Target, a Ricin B lectin domain-containing protein from Streptomyces (possibly a single domain of it): MSNGVLSTYAATGSYVMVNYYRASGGSLTARLGHERNGTNSWWAYENMSTVPRHYSQQRSLTASCSVIIGKLYTSSGATYATPPVDPC

Starting antibody Fv: VH: QVQLVQSGAEVKKPGASVKVSCKGSGYTSNEFIIHWVRQAPGQRLEWIGEIFPILGTPKYNQKFKGRVTLTVDISASTAYMELSSLRSEDTAVYYCAREDFPLGPGNALDIWGQGTLVTVSS VL: DVVMTQSPLSLPVTPGEPASISCRSSQSLVDSNGNNYLNWYLQKPGQSPQLLIYGASNRASGVPDRFSGSGSGTDFTLKISRVEAEDVGVYYCMQAYHDTPTFGQGTKVEIK

Here is the predicted structure of the unmutated complex.
Amino acid sequence: MSNGVLSTYAATGSYVMVNYYRASGGSLTARLGHERNGTNSWWAYENMSTVPRHYSQQRSLTASCSVIIGKLYTSSGATYATPPVDPC
Amino acid sequence: QVQLVQSGAEVKKPGASVKVSCKGSGYTSNEFIIHWVRQAPGQRLEWIGEIFPILGTPKYNQKFKGRVTLTVDISASTAYMELSSLRSEDTAVYYCAREDFPLGPGNALDIWGQGTLVTVSS
Amino acid sequence: DVVMTQSPLSLPVTPGEPASISCRSSQSLVDSNGNNYLNWYLQKPGQSPQLLIYGASNRASGVPDRFSGSGSGTDFTLKISRVEAEDVGVYYCMQAYHDTPTFGQGTKVEIK
Repeated sequence: MSNGVLSTYAATGSYVMVNYYRASGGSLTARLGHERNGTNSWWAYENMSTVPRHYSQQRSLTASCSVIIGKLYTSSGATYATPPVDPC
Repeated sequence: QVQLVQSGAEVKKPGASVKVSCKGSGYTSNEFIIHWVRQAPGQRLEWIGEIFPILGTPKYNQKFKGRVTLTVDISASTAYMELSSLRSEDTAVYYCAREDFPLGPGNALDIWGQGTLVTVSS
Repeated sequence: DVVMTQSPLSLPVTPGEPASISCRSSQSLVDSNGNNYLNWYLQKPGQSPQLLIYGASNRASGVPDRFSGSGSGTDFTLKISRVEAEDVGVYYCMQAYHDTPTFGQGTKVEIK
């Protein structure tokens, strides 16, 4: 992603945090999310128009050693993903 | 274990510039933001700006518009704050502080440098 | 800029007694997902600020459990259940939600 850095943190598959530091760009409405075993889970849309700014969301998950992919999904339909994270 | 160590105290005349360094050590990743905050005698903390070392992108408090420059030397693990056109009211302790991505929502400053006293006197 | 207002500004306490500090923001600090961007710091005499509470209610690493934070939106509270001598200093709230992060005036906690 040219406008920022998207990253994923996880611990033993019972916890995930997805971070997006947005450095530049105009108006943006987007949601952070993650994928595990082909299933997407999303947080609510938020206004990410303020730049530069660190946007972050976290939640508890059912424990699993499956890889987790952090995601950013824009209201215009674009999807960005982190490399897979091995939580174990 | 993570530490931020700042350069020593400075005495400057009005109109001069000062450059304060902030050297980090003990990092486990480079996903953090360096903030600068000052405290004039008897006053509250005042945010100056921030810089993300990976992208080199600064953000400034508009109060300091045109007088402050934030930079990073990634190879030296050192952030710098330069404040120009100094005035007597710029006399303060200047802190660097880290915002760590894994800490999560809240954008808190979890590690602070020891502070650098800058005295501006005629 | 978002104005952060602390109360009281001076708080003399007896060791072992509770203390409570209020912080009010001129604008909401909660995002659409329920996260509050309100942080608390302690500046002990002669020292740099140190993080106590982040995200309104989460204790930073190494912070004793006698410190707790609460509140959402515009009204926040820091409580110390039993004040100890090492708790003296100036407490600051800080908002990090809006464009320019801003701090409260500080609350000086001292032993009487």

Residues are numbered sequentially along each chain, not by an antibody scheme. All structures and binding outcomes were predicted, with no affinity measurements behind them.

The site lay mostly on the target's strands. The heavy-chain loops covered a surface that included target V5, S7, Y9, Y21, P52 and H54, while the light-chain loops reached target R53, Q57 and the loop from W43 to E46.

## Trial 1: heavy-chain N107H

Heavy-chain N107H, in CDR-H3, was predicted to boost binding greatly over the starting design and was carried forward. The asparagine had hydrogen-bonded to target H54. The histidine bonded to that residue's backbone and also packed against it, suggesting a benefit from a ring that offers both polar atoms and a flat surface. Among other shifts, heavy-chain E31 moved a hydrogen bond from target Y9 to Y21, and heavy-chain F52 left target V5 for P52.

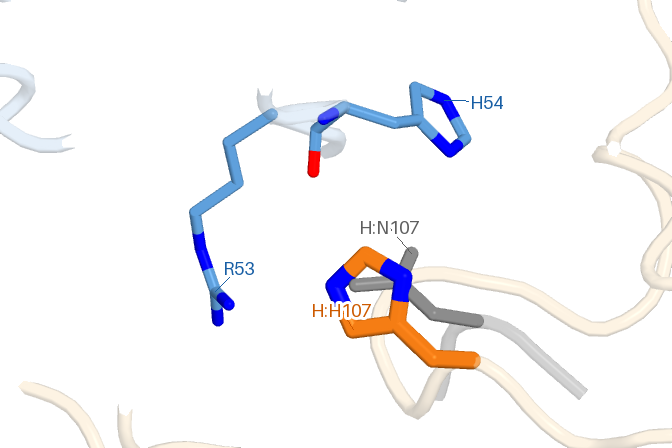
Heavy-chain N107H beside target R53 and H54, with the old side chain gray, the new one orange and target residues blue. These views use one predicted model apiece and draw its polar contacts as dashes; the text counts only contacts that most of the models share.

## Trial 2: heavy-chain K59I

With heavy-chain K59I, in CDR-H2, computed binding went down sharply from the best design so far. The lysine had rested against target P52, close to the like charge of R53. Isoleucine removed that charge, yet the variant could not be placed reliably on the target. Lysine's long, flexible chain may have mattered more than any repulsion.

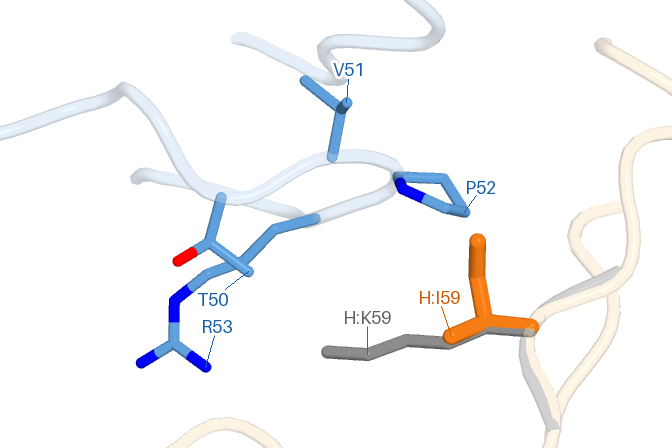
Heavy-chain K59I, laid onto the earlier design's pose, with target T50, V51, P52 and R53.

## Trial 3: heavy-chain F101L

Heavy-chain F101L, in CDR-H3, was strongly disfavored by the calculation. The phenylalanine had lain against target Y9, M17 and N19, whereas leucine yielded no dependable model of the complex. Hydrophobicity alone was apparently insufficient without the broad aromatic ring.

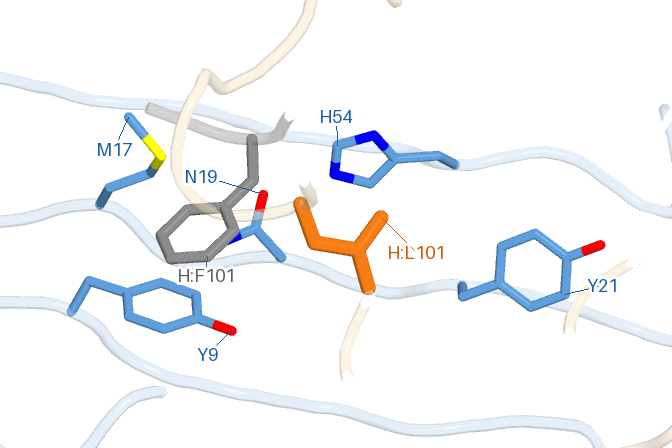
Heavy-chain F101L with target Y9, M17, N19, Y21 and H54.

## Trial 4: light-chain D31N

Light-chain D31N, in CDR-L1, was predicted to impair binding severely. The aspartate had hydrogen-bonded to target Q57, but the asparagine only grazed Q57 and E46. A carboxylate may be the better acceptor for the glutamine's amide. Heavy-chain E31 also lost its bond to target Y21, and a new bond from light-chain N33 to target E46 did not compensate.

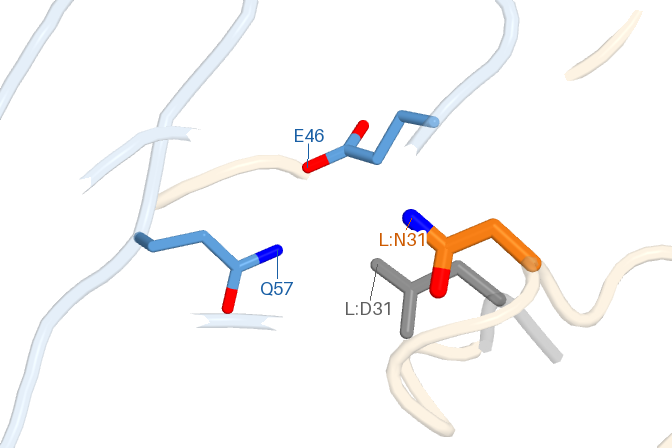
Light-chain D31N with target E46 and Q57.

## Trial 5: heavy-chain F101Q

Heavy-chain F101Q was far inferior by the score. A flexible, polar amide replaced the ring that had contacted target Y9, M17 and N19, and no credible pose emerged. Together with the leucine result, this pointed to a need for an aromatic side chain.

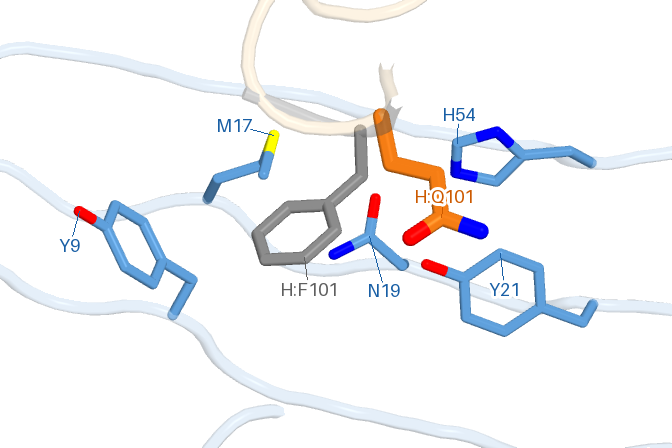
Heavy-chain F101Q with target Y9, M17, N19, Y21 and H54.

## Trial 6: light-chain N33L

Light-chain N33L, in CDR-L1, was predicted to diminish binding greatly. The asparagine had nestled against target W43, A44 and Q57 and hydrogen-bonded to the A44 backbone. Leucine is similar in size, but its side chain cannot make that bond, which may explain why the antibody's placement became uncertain.

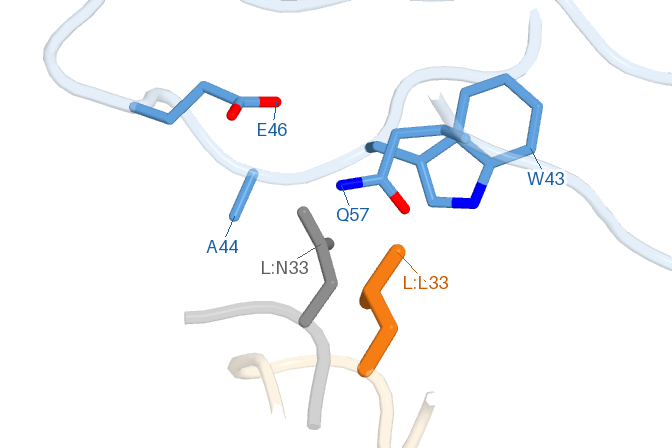
Light-chain N33L with target W43, A44, E46 and Q57.

## Trial 7: heavy-chain E31L

Heavy-chain E31L, in CDR-H1, sent computed binding steeply down. The glutamate had hydrogen-bonded to target S7 and Y21 while leaning on Y21. Leucine kept only the packing, and heavy-chain I54 lost contact with target V5 and Y21. The target's hydroxyl groups here seemed to need an acceptor.

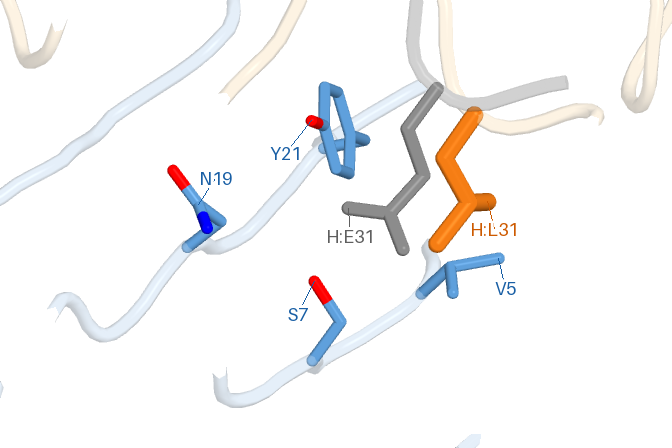
Heavy-chain E31L with target V5, S7, N19 and Y21.

## Trial 8: heavy-chain G104Q

Heavy-chain G104Q, in CDR-H3, was heavily disfavored by the calculation. The glycine had scarcely reached target M17, S56 and Q58, while glutamine packed against M17, H54 and S56. However, heavy-chain E31 lost its bond and packing with target Y21, and heavy-chain F52 left target P52. The added bulk appeared to gain local contact at the expense of the fit elsewhere.

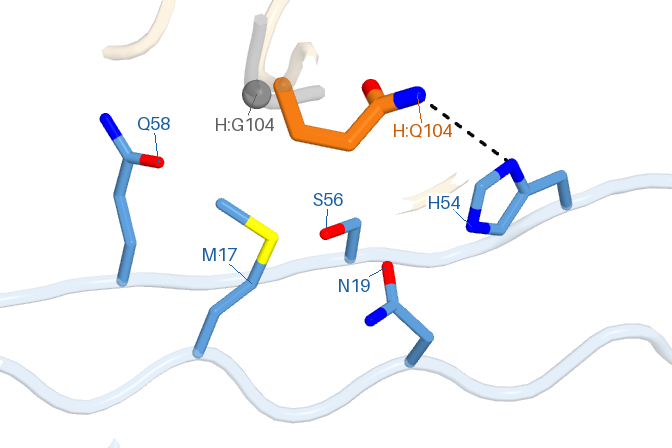
Heavy-chain G104Q with target M17, N19, H54, S56 and Q58.

## Trial 9: heavy-chain T57V

Heavy-chain T57V, in CDR-H2, was predicted to improve binding and joined N107H in the best design so far. Both threonine and valine sat against target P52, and no other contacts changed. Valine keeps threonine's branched shape but has a methyl in place of the hydroxyl, which probably suited the nonpolar proline ring.

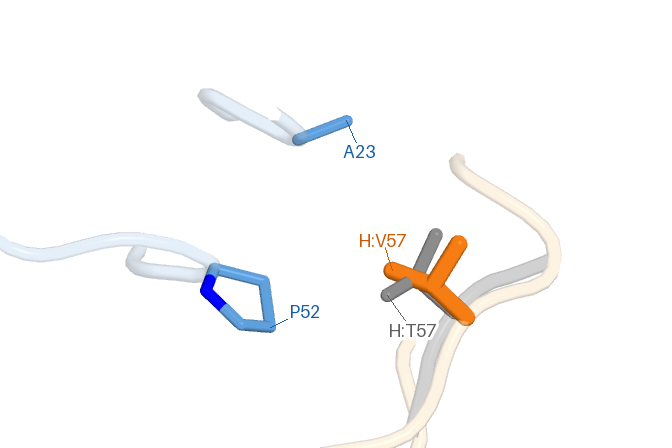
Heavy-chain T57V with target A23 and P52.

## Trial 10: light-chain D31N

Light-chain D31N, now made in the design carrying heavy-chain T57V, was again far inferior by the score. The hydrogen bond to target Q57 gave way to marginal contact with Q57 and E46. The aspartate had been near the negative charge of E46, so the repeated result suggested that its bond outweighed the repulsion.

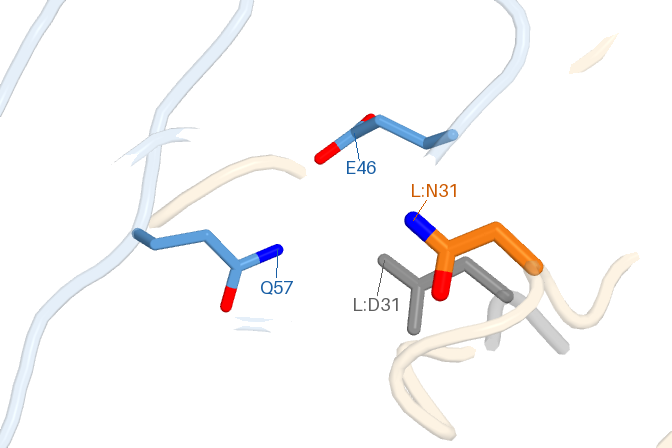
Light-chain D31N beside target E46 and Q57.

## Trial 11: heavy-chain L55D

Heavy-chain L55D, in CDR-H2, was predicted to impair binding greatly. The leucine had covered target Y21 and A23. The variant adopted a different pose, in which the aspartate formed a salt bridge with target R36 and touched T39. A charge was probably poorly tolerated on the original hydrophobic patch, and the new salt bridge did not make up for leaving it.

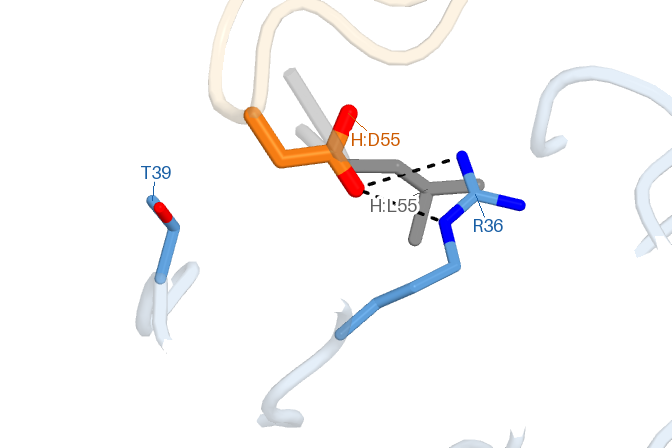
Heavy-chain L55D with target R36 and T39, the old binder laid onto the new pose.

## Trial 12: heavy-chain F52K

With heavy-chain F52K, in CDR-H2, computed binding went far down. The phenylalanine had pressed against target P52 and R53, and the lysine variant had no trustworthy pose. Losing the ring and bringing a positive charge near the arginine could both have contributed.

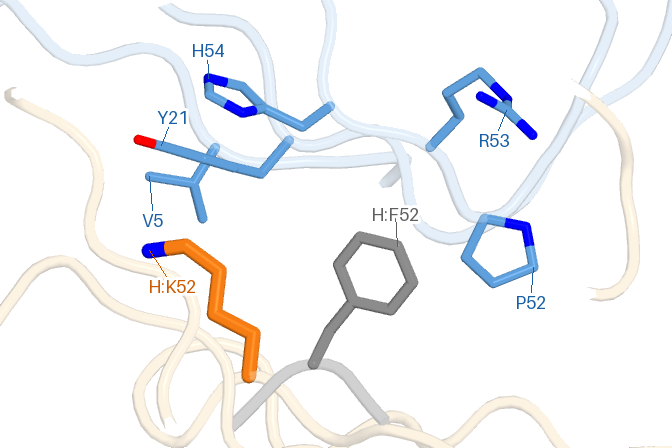
Heavy-chain F52K with target V5, Y21, P52, R53 and H54.

## Trial 13: heavy-chain E31H

Heavy-chain E31H was predicted to diminish binding sharply. The glutamate had bonded to target S7 and Y21 through its side chain and to Y21 through its backbone, whereas histidine merely brushed Y21. As with leucine, heavy-chain I54 lost contact with target V5 and Y21. The position seemed to require glutamate's reach and carboxylate, beyond simple polarity.

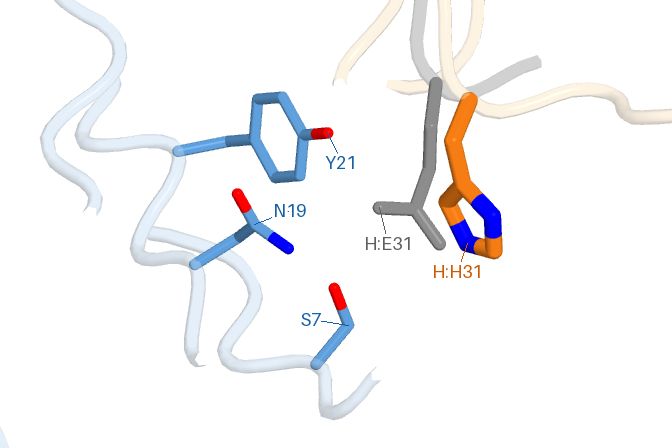
Heavy-chain E31H with target S7, N19 and Y21.

## Trial 14: heavy-chain I33L

Heavy-chain I33L, in CDR-H1, was inferior by the score. The isoleucine had contacted target H54, but leucine met Y21 instead. Heavy-chain E31 switched a hydrogen bond from target Y21 to Y9, and heavy-chain F52 moved from target P52 to V5 and Y21. A change in branching was apparently enough to unsettle these neighbors.

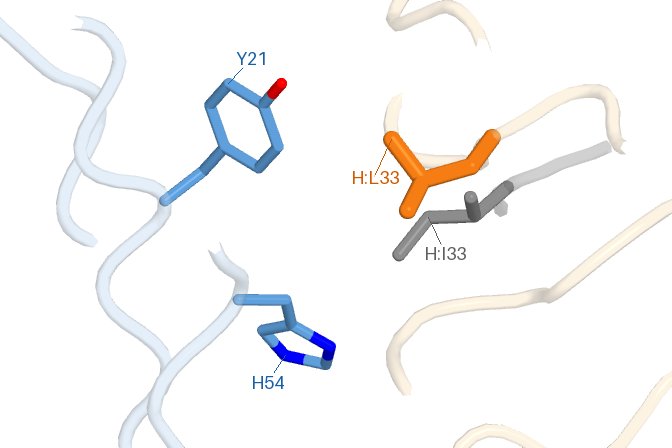
Heavy-chain I33L with target Y21 and H54.

## Trial 15: heavy-chain G104S

Heavy-chain G104S was strongly disfavored by the calculation. Glycine had made only glancing contact with target M17 and Q58, and serine did no more with M17 and H54. Heavy-chain E31 and F52 lost the same contacts as with glutamine. Since even a small side chain had this effect, the loop may depend on a backbone shape or close fit that glycine allows.

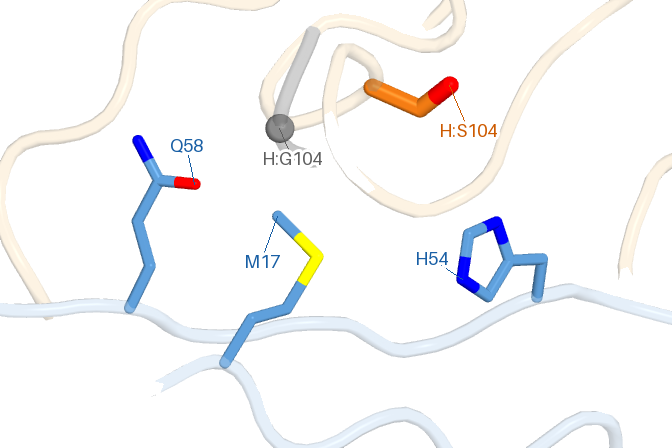
Heavy-chain G104S with target M17, H54 and Q58.

## Trial 16: light-chain N33D

Light-chain N33D drove computed binding steeply down. The asparagine's fit against target W43, A44 and Q57 gave way to a complex that could not be modelled with confidence. Aspartate, like leucine, lacks a side-chain donor for the A44 backbone, a plausible common cause. Its charge may also have been unwelcome near target E46.

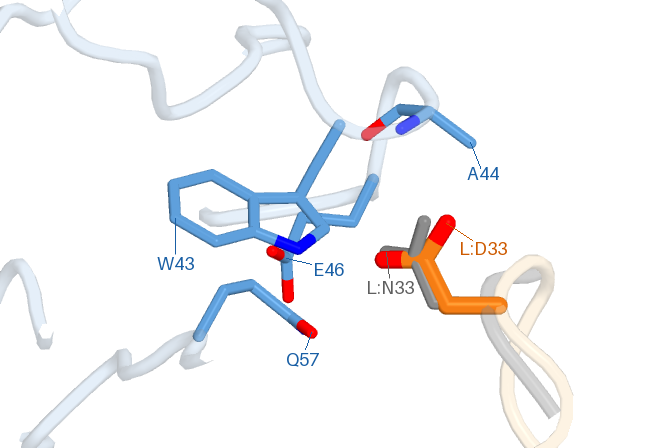
Light-chain N33D, laid onto the earlier design's pose, with target W43, A44, E46 and Q57.

## Trial 17: heavy-chain P102R

Heavy-chain P102R, in CDR-H3, was predicted to boost binding and was kept. Proline and arginine alike only skimmed target Y15, M17 and Q58. Heavy-chain I33 gained contact with target Y21, while heavy-chain F101 lost its packing with target M17 and N19, as did heavy-chain P105 with target S56. These contacts did not explain the gain, although removing proline's backbone constraint may have let the loop relax.

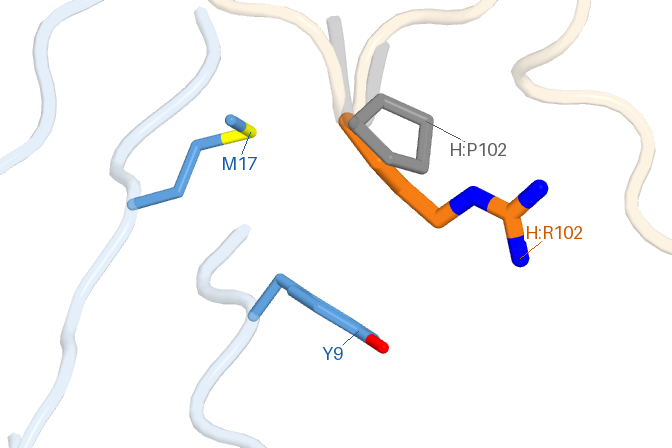
Heavy-chain P102R with target Y9 and M17.

## The resulting design and the target's preferences

The best design overall carried heavy-chain T57V/P102R/N107H and an unchanged light chain. It was far superior to the starting design by the score, and its interface was predicted with confidence.

Final sequence: VH: QVQLVQSGAEVKKPGASVKVSCKGSGYTSNEFIIHWVRQAPGQRLEWIGEIFPILGVPKYNQKFKGRVTLTVDISASTAYMELSSLRSEDTAVYYCAREDFRLGPGHALDIWGQGTLVTVSS VL: DVVMTQSPLSLPVTPGEPASISCRSSQSLVDSNGNNYLNWYLQKPGQSPQLLIYGASNRASGVPDRFSGSGSGTDFTLKISRVEAEDVGVYYCMQAYHDTPTFGQGTKVEIK

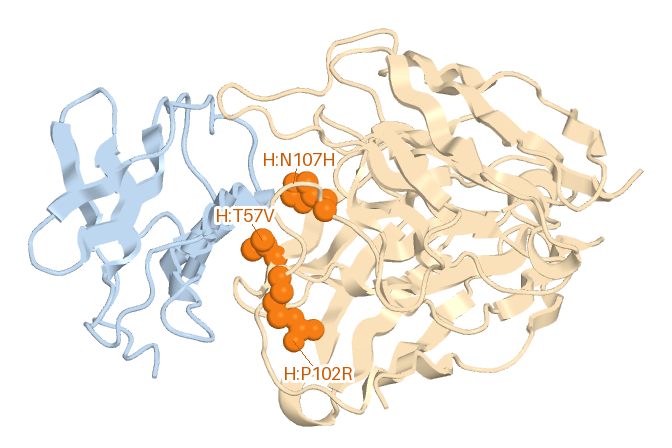
The whole final complex, with the target pale blue, the binder pale orange and the side chains of heavy-chain T57V/P102R/N107H as orange spheres.

The predictions favored closely matched hydrogen-bonding partners. On the heavy chain, these were glutamate at 31 for target S7 and Y21, and histidine at 107 for target R53 and H54. On the light chain, they were aspartate at 31 for target Q57, and asparagine at 33 for the backbone of target A44. Heavy-chain E99 and light-chain N35 also bonded to target H54 and Q57, respectively, but were never varied.

For packing, the predictions favored aromatic rings at heavy-chain 101, against target Y9, and heavy-chain 52, against target P52, R53 and H54. Aliphatic side chains were preferred nearby: heavy-chain I33 on target Y21 and H54, heavy-chain L55 on target Y21 and A23, and heavy-chain V57 on target P52. Heavy-chain K59 and G104 were best retained, and arginine was preferred to proline at heavy-chain 102 for reasons that remained unclear.

The calculation disfavored putting charge into the CDR-H2 hydrophobic contacts, removing the aromatic rings, adding a side chain at heavy-chain 104, and giving up a hydrogen bond or packing contact merely to remove a nearby like charge.